The surface this binder covers is a patch of leucine, isoleucine and phenylalanine side chains, bordered by loops with backbone groups open to hydrogen bonding. It belongs to a tubby C-terminal domain-like protein from Oceanobacillus luteolus.

The target sequence, possibly one domain of that protein: MELFAALPFYKPSDKTIYIYDSNHEEIGYVQRNYTSRLNRVANHLPISILENTNIIGEQDGYTLEIQEQSFKANLLKLKWDVYLERDGNKESFLMEDLTKISTDPELAYHKTEHRYLLKKDGLSGNWLVSIEDSPFICAEVKVLKQVPNQIKITLNTHDLKAIEVLGMYYVIHLVY

Our starting design, a 63-residue minibinder that meets it with two helices: SLSPEARARIEELIRIEEEVAEIFKEALERLRGSGNPEEEQSLLRNFAIYMRRILEAIEPVLQ

Structure prediction before any mutation:
Amino acid sequence: MELFAALPFYKPSDKTIYIYDSNHEEIGYVQRNYTSRLNRVANHLPISILENTNIIGEQDGYTLEIQEQSFKANLLKLKWDVYLERDGNKESFLMEDLTKISTDPELAYHKTEHRYLLKKDGLSGNWLVSIEDSPFICAEVKVLKQVPNQIKITLNTHDLKAIEVLGMYYVIHLVY
Amino acid sequence: SLSPEARARIEELIRIEEEVAEIFKEALERLRGSGNPEEEQSLLRNFAIYMRRILEAIEPVLQ
Repeated sequence: MELFAALPFYKPSDKTIYIYDSNHEEIGYVQRNYTSRLNRVANHLPISILENTNIIGEQDGYTLEIQEQSFKANLLKLKWDVYLERDGNKESFLMEDLTKISTDPELAYHKTEHRYLLKKDGLSGNWLVSIEDSPFICAEVKVLKQVPNQIKITLNTHDLKAIEVLGMYYVIHLVY
Repeated sequence: SLSPEARARIEELIRIEEEVAEIFKEALERLRGSGNPEEEQSLLRNFAIYMRRILEAIEPVLQ
């Protein structure tokens, strides 16, 4: 299934990133979430600056939240809590930065029994989402244009939603 | 020629930078006995990420 989105050029932007199918029909969206920052600013650290990669999204009645863990919890490794909710049923998963070298970012998403890895493929230059220790490519993100940042998502699994794949890509895009 | 509001904002961001640097300095000192170069590299990489976030907060104030 091929899907399309355009990321804001300005990284602090909270503009909604809509996801379209090949028929130009909207299937979902993600955006940066600054609202949770306001609720946490009353604490003693400047959370709005230091814990700032937060994302919300919606698709097919699911809501997605990606919330960066606390500054002190993330000193050695950036981590996010991922919440996926439908009809009052909320699941929680872990997303973590696996990057060794900042020019070669890698992200892990621990969903149920699988560890999904987002990493740029050296041969194609595309971003691949795969299951750890498996040759199966769950999704591929191809950059169509750099300005504005237009992408095509090829989704090859039913186990990840488009908002989850775009969420992973957007997290890496915002951090690196 | 900075406004009082911009000056106060910059001073607050400098204070945040100093606190963040102290926290990372203490974390690096705690790692010295482990001898784990991957953890030291990860700590320094994350320090750079947080410093960039602070710098990005300063830039709009200077316009």

None of these binders has been made or tested; all structures and binding effects are predictions. We compare each candidate with its parent, the best design so far, and every change is made in the binder.

## Candidate 1: Phe24 and Arg53

We begin with methionine in place of Phe24 and histidine in place of Arg53. The phenylalanine rests on target Phe71 and Leu75. The arginine touches target Asn52, hydrogen-bonds to Thr53 and the Leu50 backbone, and forms a salt bridge with Glu68.

The predicted effect is strongly negative. No reliable bound arrangement emerges, so there are no new contacts to inspect. Histidine, shorter and mostly uncharged, probably cannot sustain arginine's network, though this pair cannot isolate the cause.

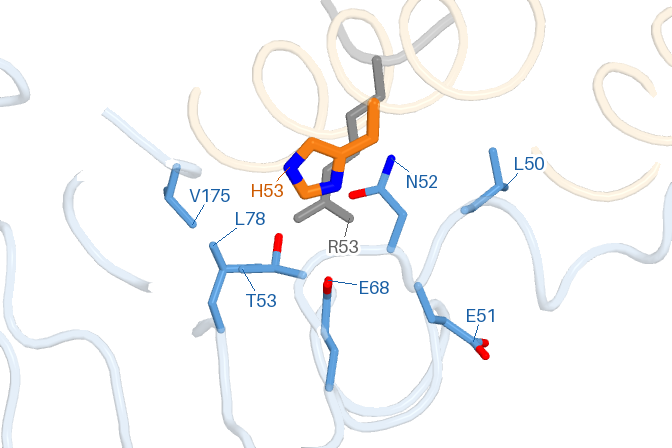
Histidine in place of Arg53, with the old side chain gray, the new one orange, and target residues including Leu50, Thr53 and Glu68 blue. Each close-up shows one of several predicted models, with close polar atoms joined by dashes; a bond that most other predictions lack is treated as absent in the text.

## Candidate 2: Phe24 and Ser42

Next comes tryptophan in place of Phe24, beside target Phe71 and Leu75, and valine in place of Ser42, which hydrogen-bonds to the target's Leu76 backbone.

This is computed to be highly unfavorable. Valine touches Leu76 but has no hydroxyl for the bond, and tryptophan makes no lasting contact. Perhaps the larger ring fits poorly; contacts gained elsewhere along the first helix do not compensate.

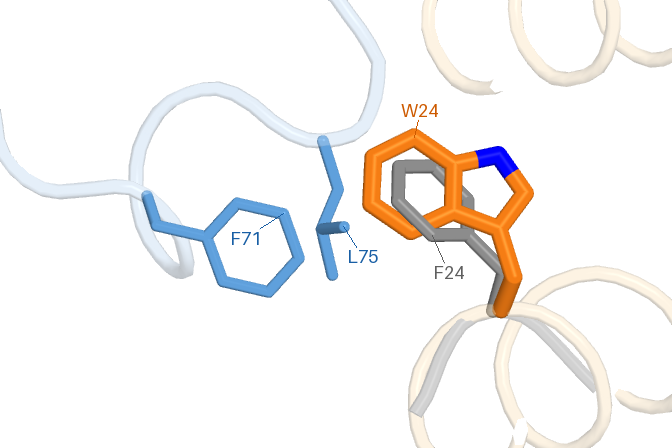
Tryptophan in place of Phe24, with target Phe71 and Leu75.

## Candidate 3: Ile16 and Ala57

Here we have leucine in place of Ile16, which touches target Pro46, and arginine in place of Ala57, which touches target Ile49.

The pair is predicted to be harmless, but without a gain we keep the parent. Leucine meets target Ile47, Ile49 and Leu50, and arginine adds a hydrogen bond to that Ile49's backbone, while binder Asn46 loses its bond to target Asn74. New contacts need not mean a better design.

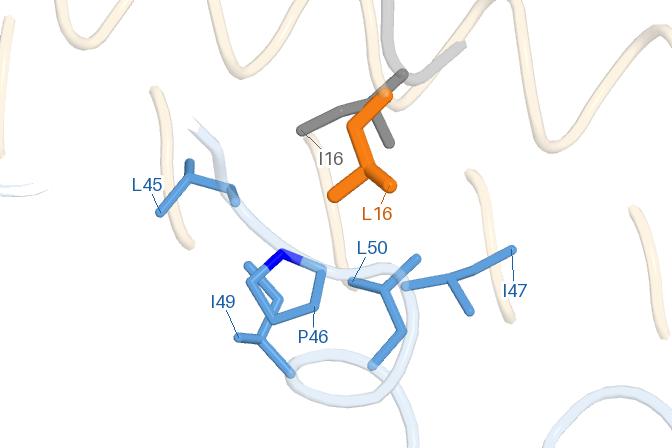
Leucine in place of Ile16, near target Pro46, Ile47, Ile49 and Leu50.

## Candidate 4: Ala27

Consider glutamate in place of Ala27, a first-helix residue that only grazes target Leu75.

The change is computed to be favorable, and this becomes the parent. Glutamate settles against Leu75, probably because its methylene groups reach where alanine's methyl cannot. Farther along the helix, binder Arg9 bonds to the backbone of target Arg40, and binder Glu12 engages target His44 and Leu45, which may also contribute.

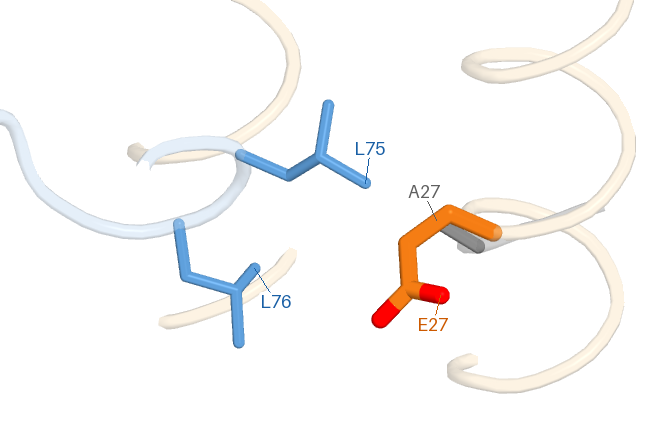
Glutamate in place of Ala27, beside target Leu75 and Leu76.

## Candidate 5: Glu5 and Glu19

On the same helix, we see valine in place of Glu5, which has no stable target contact, and valine in place of Glu19, which lies against target Ile47.

Together they are predicted to be harmful. Val5 remains unengaged, Val19 touches target Leu45 instead, and the recently gained contacts of binder Arg9 and Glu12 disappear. Valine's short reach and modest helix propensity could both matter.

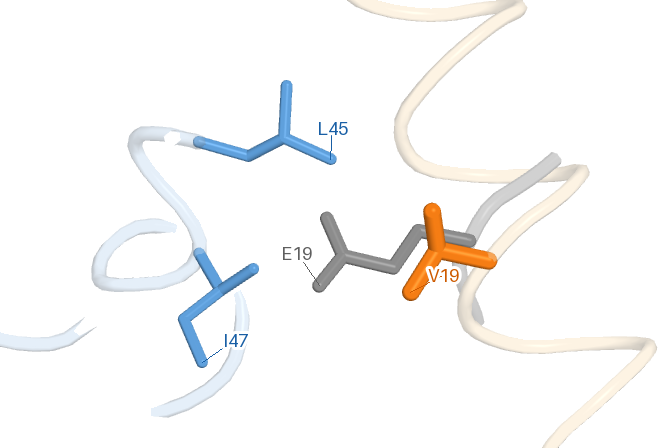
Valine in place of Glu19, with target Leu45 and Ile47.

## Candidate 6: Arg53 and Ile54

The second helix now carries histidine in place of Arg53 and phenylalanine in place of Ile54. Both original residues contact target Leu50, and the arginine also holds target Thr53 and Glu68.

The predicted effect is negative, and large. Histidine merely brushes the target, without the salt bridge or hydrogen bonds, while phenylalanine lies on target Ile49. Binder Arg52 also ends up near target Lys11, positive beside positive. Losing the arginine's network is a plausible cause shared with candidate 1.

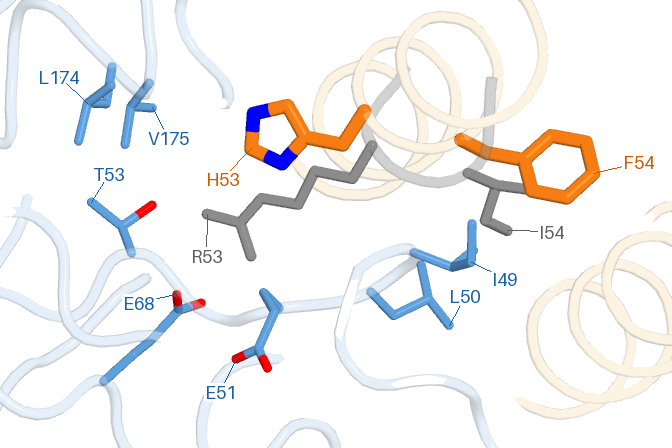
Histidine in place of Arg53 and phenylalanine in place of Ile54, with target Ile49, Leu50, Thr53 and Glu68.

## Candidate 7: Ile23 and Phe24

What about tryptophan in place of both Ile23 and Phe24? These neighbors share target Phe71 and Leu75, and the isoleucine also reaches target Lys72.

The combination is computed to be unfavorable. Trp23 keeps Phe71 and Lys72, but Trp24 again finds no consistent partner, so neither covers Leu75. The likely reading is that this patch accommodates such bulky rings poorly.

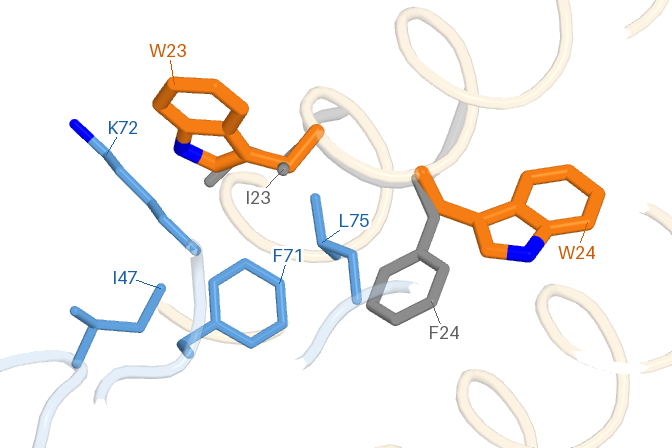
Tryptophan in place of Ile23 and Phe24, around target Phe71, Lys72 and Leu75.

## Candidate 8: Tyr50

Now take glutamine in place of Tyr50, whose ring sits among target Leu50, Phe71 and Leu78.

The predicted effect is about neutral, and the parent stays. Of those partners, glutamine retains only Phe71. The contacts do not explain why giving up that packing costs so little.

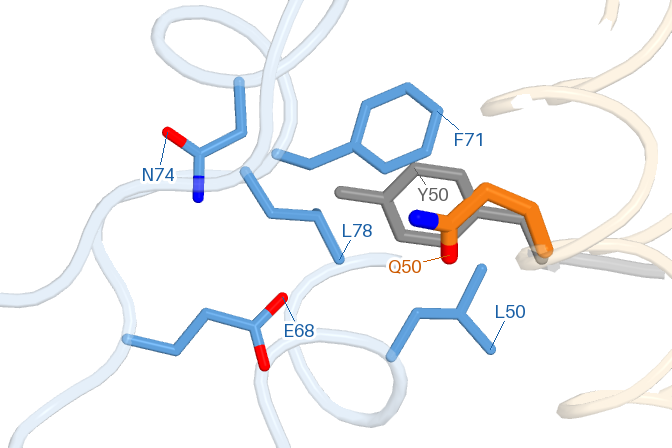
Glutamine in place of Tyr50, with target Leu50, Phe71 and Leu78.

## Candidate 9: Arg9 and Arg15

This candidate has valine in place of Arg9 and threonine in place of Arg15. Arg9 bonds to the target backbone at Leu38 and Arg40 and lies along Leu38, Asn39 and Leu45; Arg15 bonds to the backbone of target Leu45.

These changes are predicted to be harmful. Valine scarcely reaches the target, and threonine has no persistent contact. Shortening both side chains presumably weakens the hold on this edge, though their separate roles remain unknown.

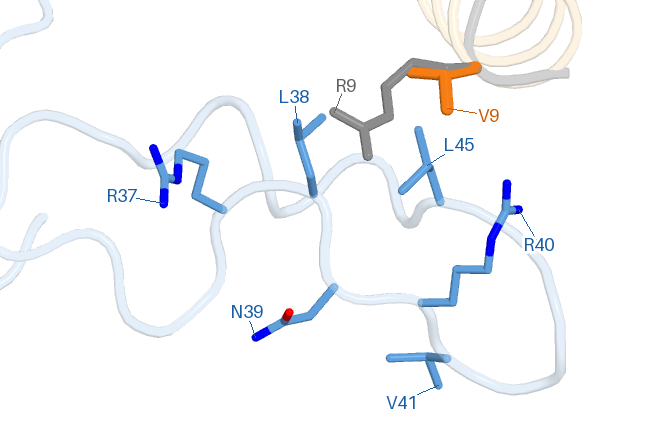
Valine in place of Arg9, near target Leu38, Asn39, Arg40 and Leu45.

## Candidate 10: Asn46

We turn to valine in place of Asn46, a second-helix residue that hydrogen-bonds to the target backbone at Asn74, Leu75 and Leu76.

Here the predicted effect is negative. Valine leans on Leu75 and Leu76 but cannot make the amide's bonds, and binder Arg9, Glu12 and Arg15 also lose bonds to the target backbone. The cost may reflect the local and distant losses together.

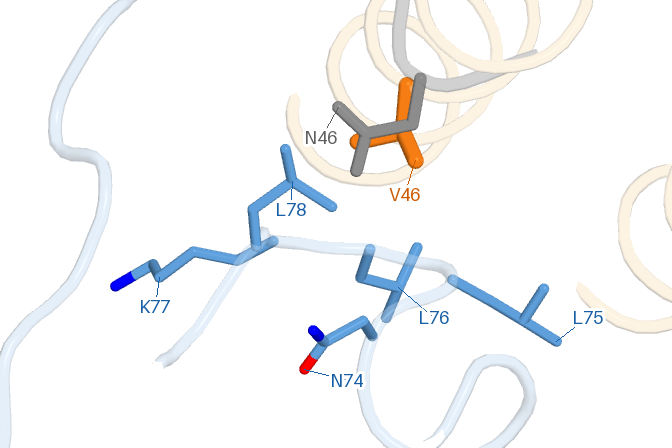
Valine in place of Asn46, beside target Asn74, Leu75 and Leu76.

## Candidate 11: Val20 and Glu27

Next is isoleucine in place of Val20, which touches target Ile47 and Phe71, with alanine in place of Glu27, which touches target Leu75.

The pair is predicted to be very harmful. Isoleucine keeps only Phe71, and alanine hardly reaches Leu75. Undoing candidate 4 probably accounts for some of the loss, and extra bulk at position 20 may displace the helix.

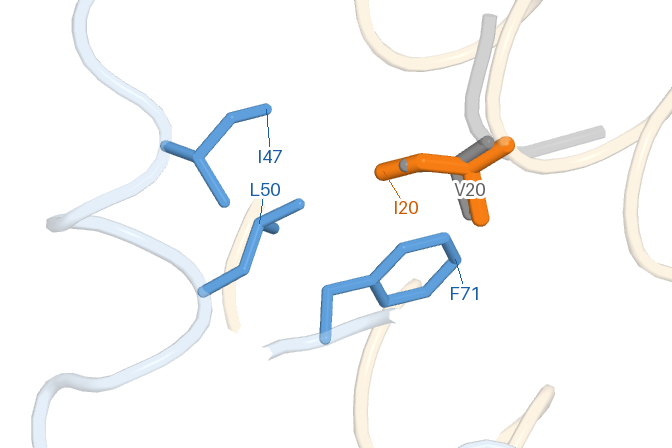
Isoleucine in place of Val20, with target Ile47, Leu50 and Phe71.

## Candidate 12: Glu12

Suppose we have serine in place of Glu12, which touches target His44 and Leu45 and bonds to the latter's backbone.

This is computed to be roughly neutral, so it is not carried forward. Serine gives up His44 but preserves both the packing and the bond at Leu45, suggesting that a small polar residue suffices.

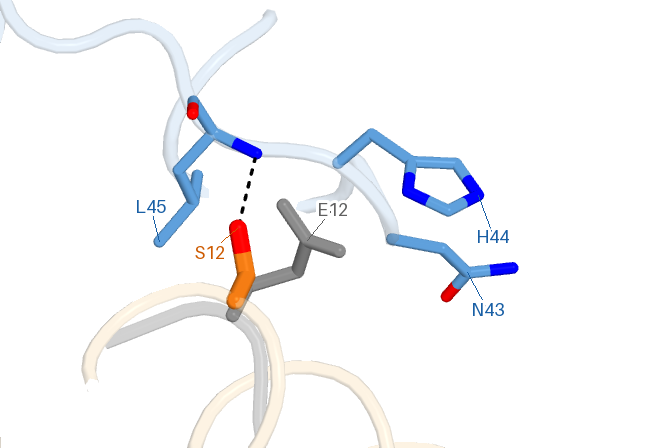
Serine in place of Glu12, near target His44 and Leu45.

## Candidate 13: Ile23

Here the change is valine in place of Ile23, which contacts target Phe71, Lys72 and Leu75.

It is predicted to be harmless, and the parent stands. Valine loses Lys72 while still covering Phe71 and Leu75, apparently the more important partners for this position.

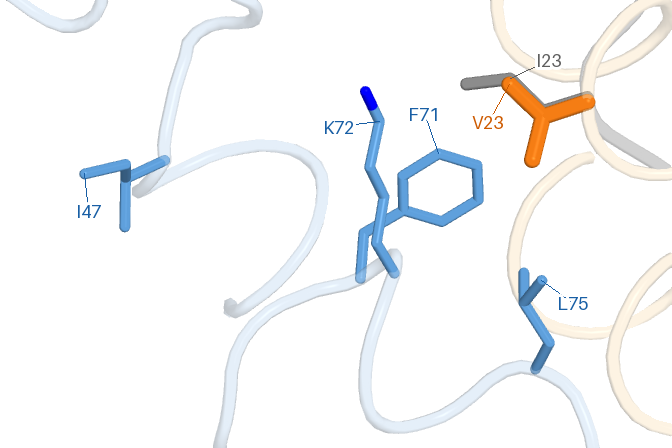
Valine in place of Ile23, with target Phe71, Lys72 and Leu75.

## Candidate 14: Glu40 and Tyr50

We now see glutamine in place of Glu40, which has no regular target partner, and phenylalanine in place of Tyr50, against target Leu50, Phe71 and Leu78.

The predicted effect is negligible, and neither change is kept. Glutamine stays unengaged, and phenylalanine preserves the ring's packing. The tyrosine hydroxyl seems dispensable in this parent.

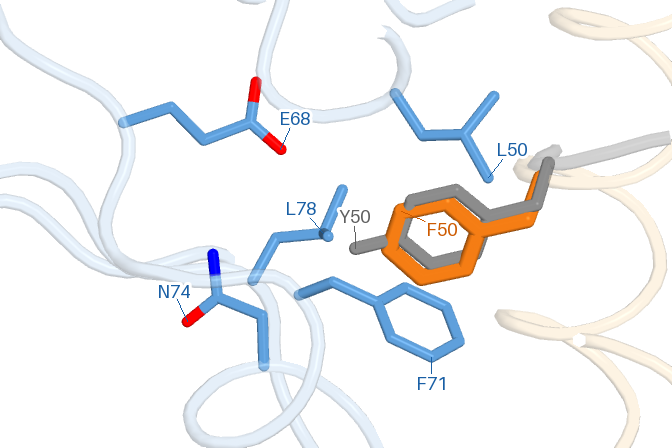
Phenylalanine in place of Tyr50, among target Leu50, Phe71 and Leu78.

## Candidate 15: Glu19 and Asn46

This one combines glutamine in place of Glu19, beside target Ile47, with valine in place of Asn46, which bonds to the target backbone from Asn74 to Leu76.

Together they are computed to be about neutral, leaving the parent in place. Glutamine only skims Ile47, and valine again rests on Leu75 and Leu76. Valine alone is predicted to be harmful, and these local contacts do not explain the difference, although this time the first helix keeps its bonds to the target backbone.

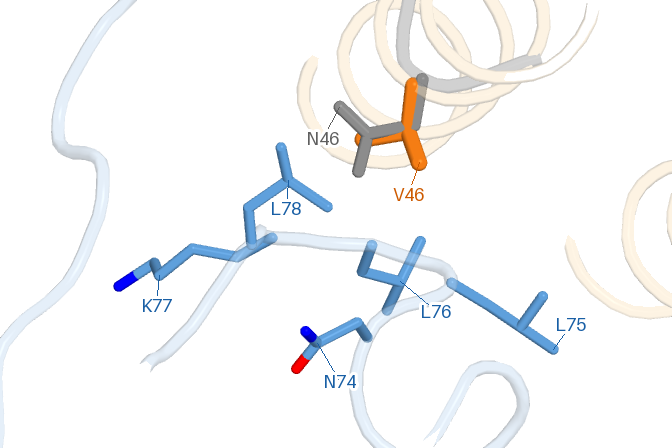
Valine in place of Asn46, with target Asn74, Leu75 and Leu76.

## Candidate 16: Phe24

Now we look at methionine in place of Phe24 on its own, where the ring meets target Phe71 and Leu75.

The change is predicted to be harmless, though it does not displace the parent. Flexible and hydrophobic, methionine keeps both partners. That points toward His53 as the main trouble in candidate 1, with the caution that the parents differ.

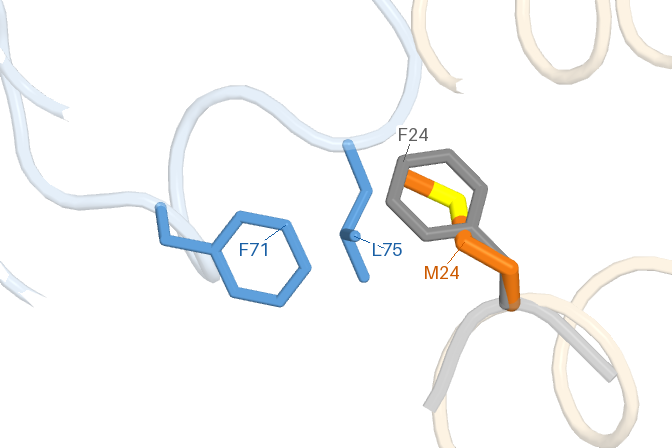
Methionine in place of Phe24, beside target Phe71 and Leu75.

## Candidate 17: Glu39

Take tryptophan in place of Glu39, a second-helix residue in glancing contact with target Leu76.

The predicted effect is close to nil, and we retain the parent. The ring does lie against Leu76, but binder Arg9 and Ile23 lose contacts with target Arg40 and Lys72, respectively. The gains and losses may cancel.

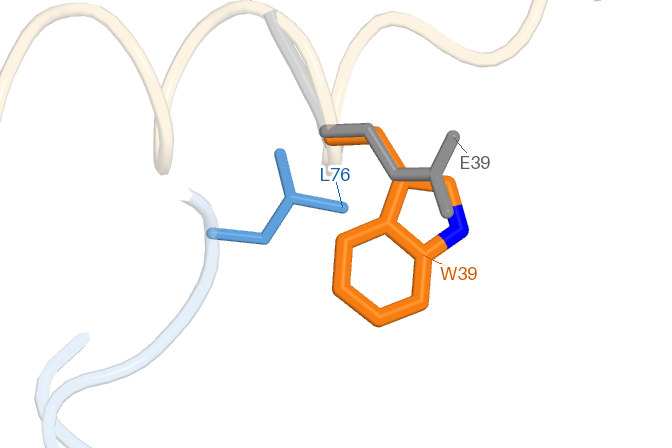
Tryptophan in place of Glu39, next to target Leu76.

## Candidate 18: Ile16 and Glu19

Here we have leucine in place of Ile16, which in this parent touches target Leu45, Ile49 and Leu50, and tyrosine in place of Glu19, which touches target Ile47.

The pair is predicted to be helpful, and both changes are kept. Leucine adds target Pro46 to the existing partners, while tyrosine spans target Leu45, Ile47 and Phe71. Broader hydrophobic coverage plausibly outweighs the hydrogen bonds lost by binder Arg9 and Glu12. Neither change appears alone in any candidate, so the credit belongs to the pair.

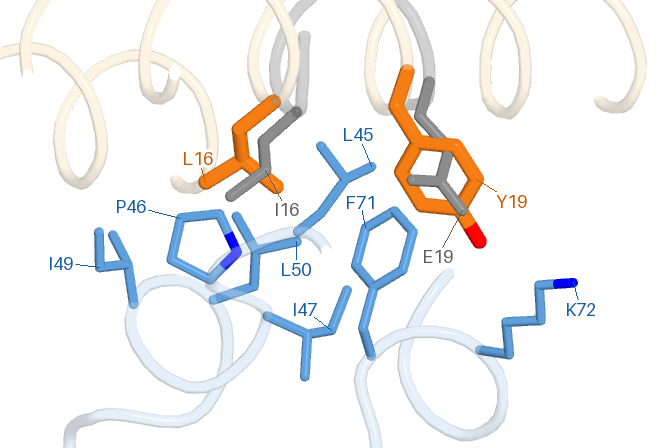
Leucine in place of Ile16 and tyrosine in place of Glu19, with target Leu45, Pro46, Ile47, Ile49, Leu50 and Phe71.

## What this target wants

The best design overall is candidate 18, which carries Leu16, Tyr19 and Glu27. It is computed to be far more favorable than the start, and its interface is predicted with confidence.

Its sequence: SLSPEARARIEELIRLEEYVAEIFKEELERLRGSGNPEEEQSLLRNFAIYMRRILEAIEPVLQ

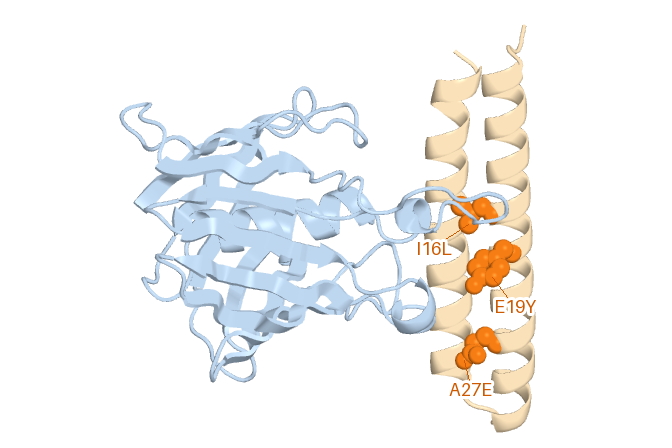
The final complex, with the target pale blue, the binder pale orange, and side chains that differ from the start as orange spheres.

On the binder's first helix, the predictions favor a hydrophobic face: Leu16 with Tyr19 over the target stretch from Leu45 to Leu50, a compact Val20, and moderately sized nonpolar residues at 23 and 24 against target Phe71 and Leu75. Isoleucine or valine serves at 23, and phenylalanine or methionine at 24. At 27, glutamate is preferred to alanine, probably for its reach.

On the second helix, they favor keeping Arg53 opposite target Thr53 and Glu68. Binder Ser42 and Asn46 offer polar groups to the target backbone around Leu76, although the serine is never changed alone and the need for asparagine depends on context. Binder position 50 is tolerant, and a large ring at 39 brings no clear gain. Binder Leu43, Arg45, Ile49 and Arg52 also line the interface, but no candidate varies them.

The predictions argue against designs with tryptophan at 24, histidine at 53, valine at both 5 and 19, or short side chains at both 9 and 15. Each of those warnings comes from paired changes, so it applies most firmly to the combinations we have seen.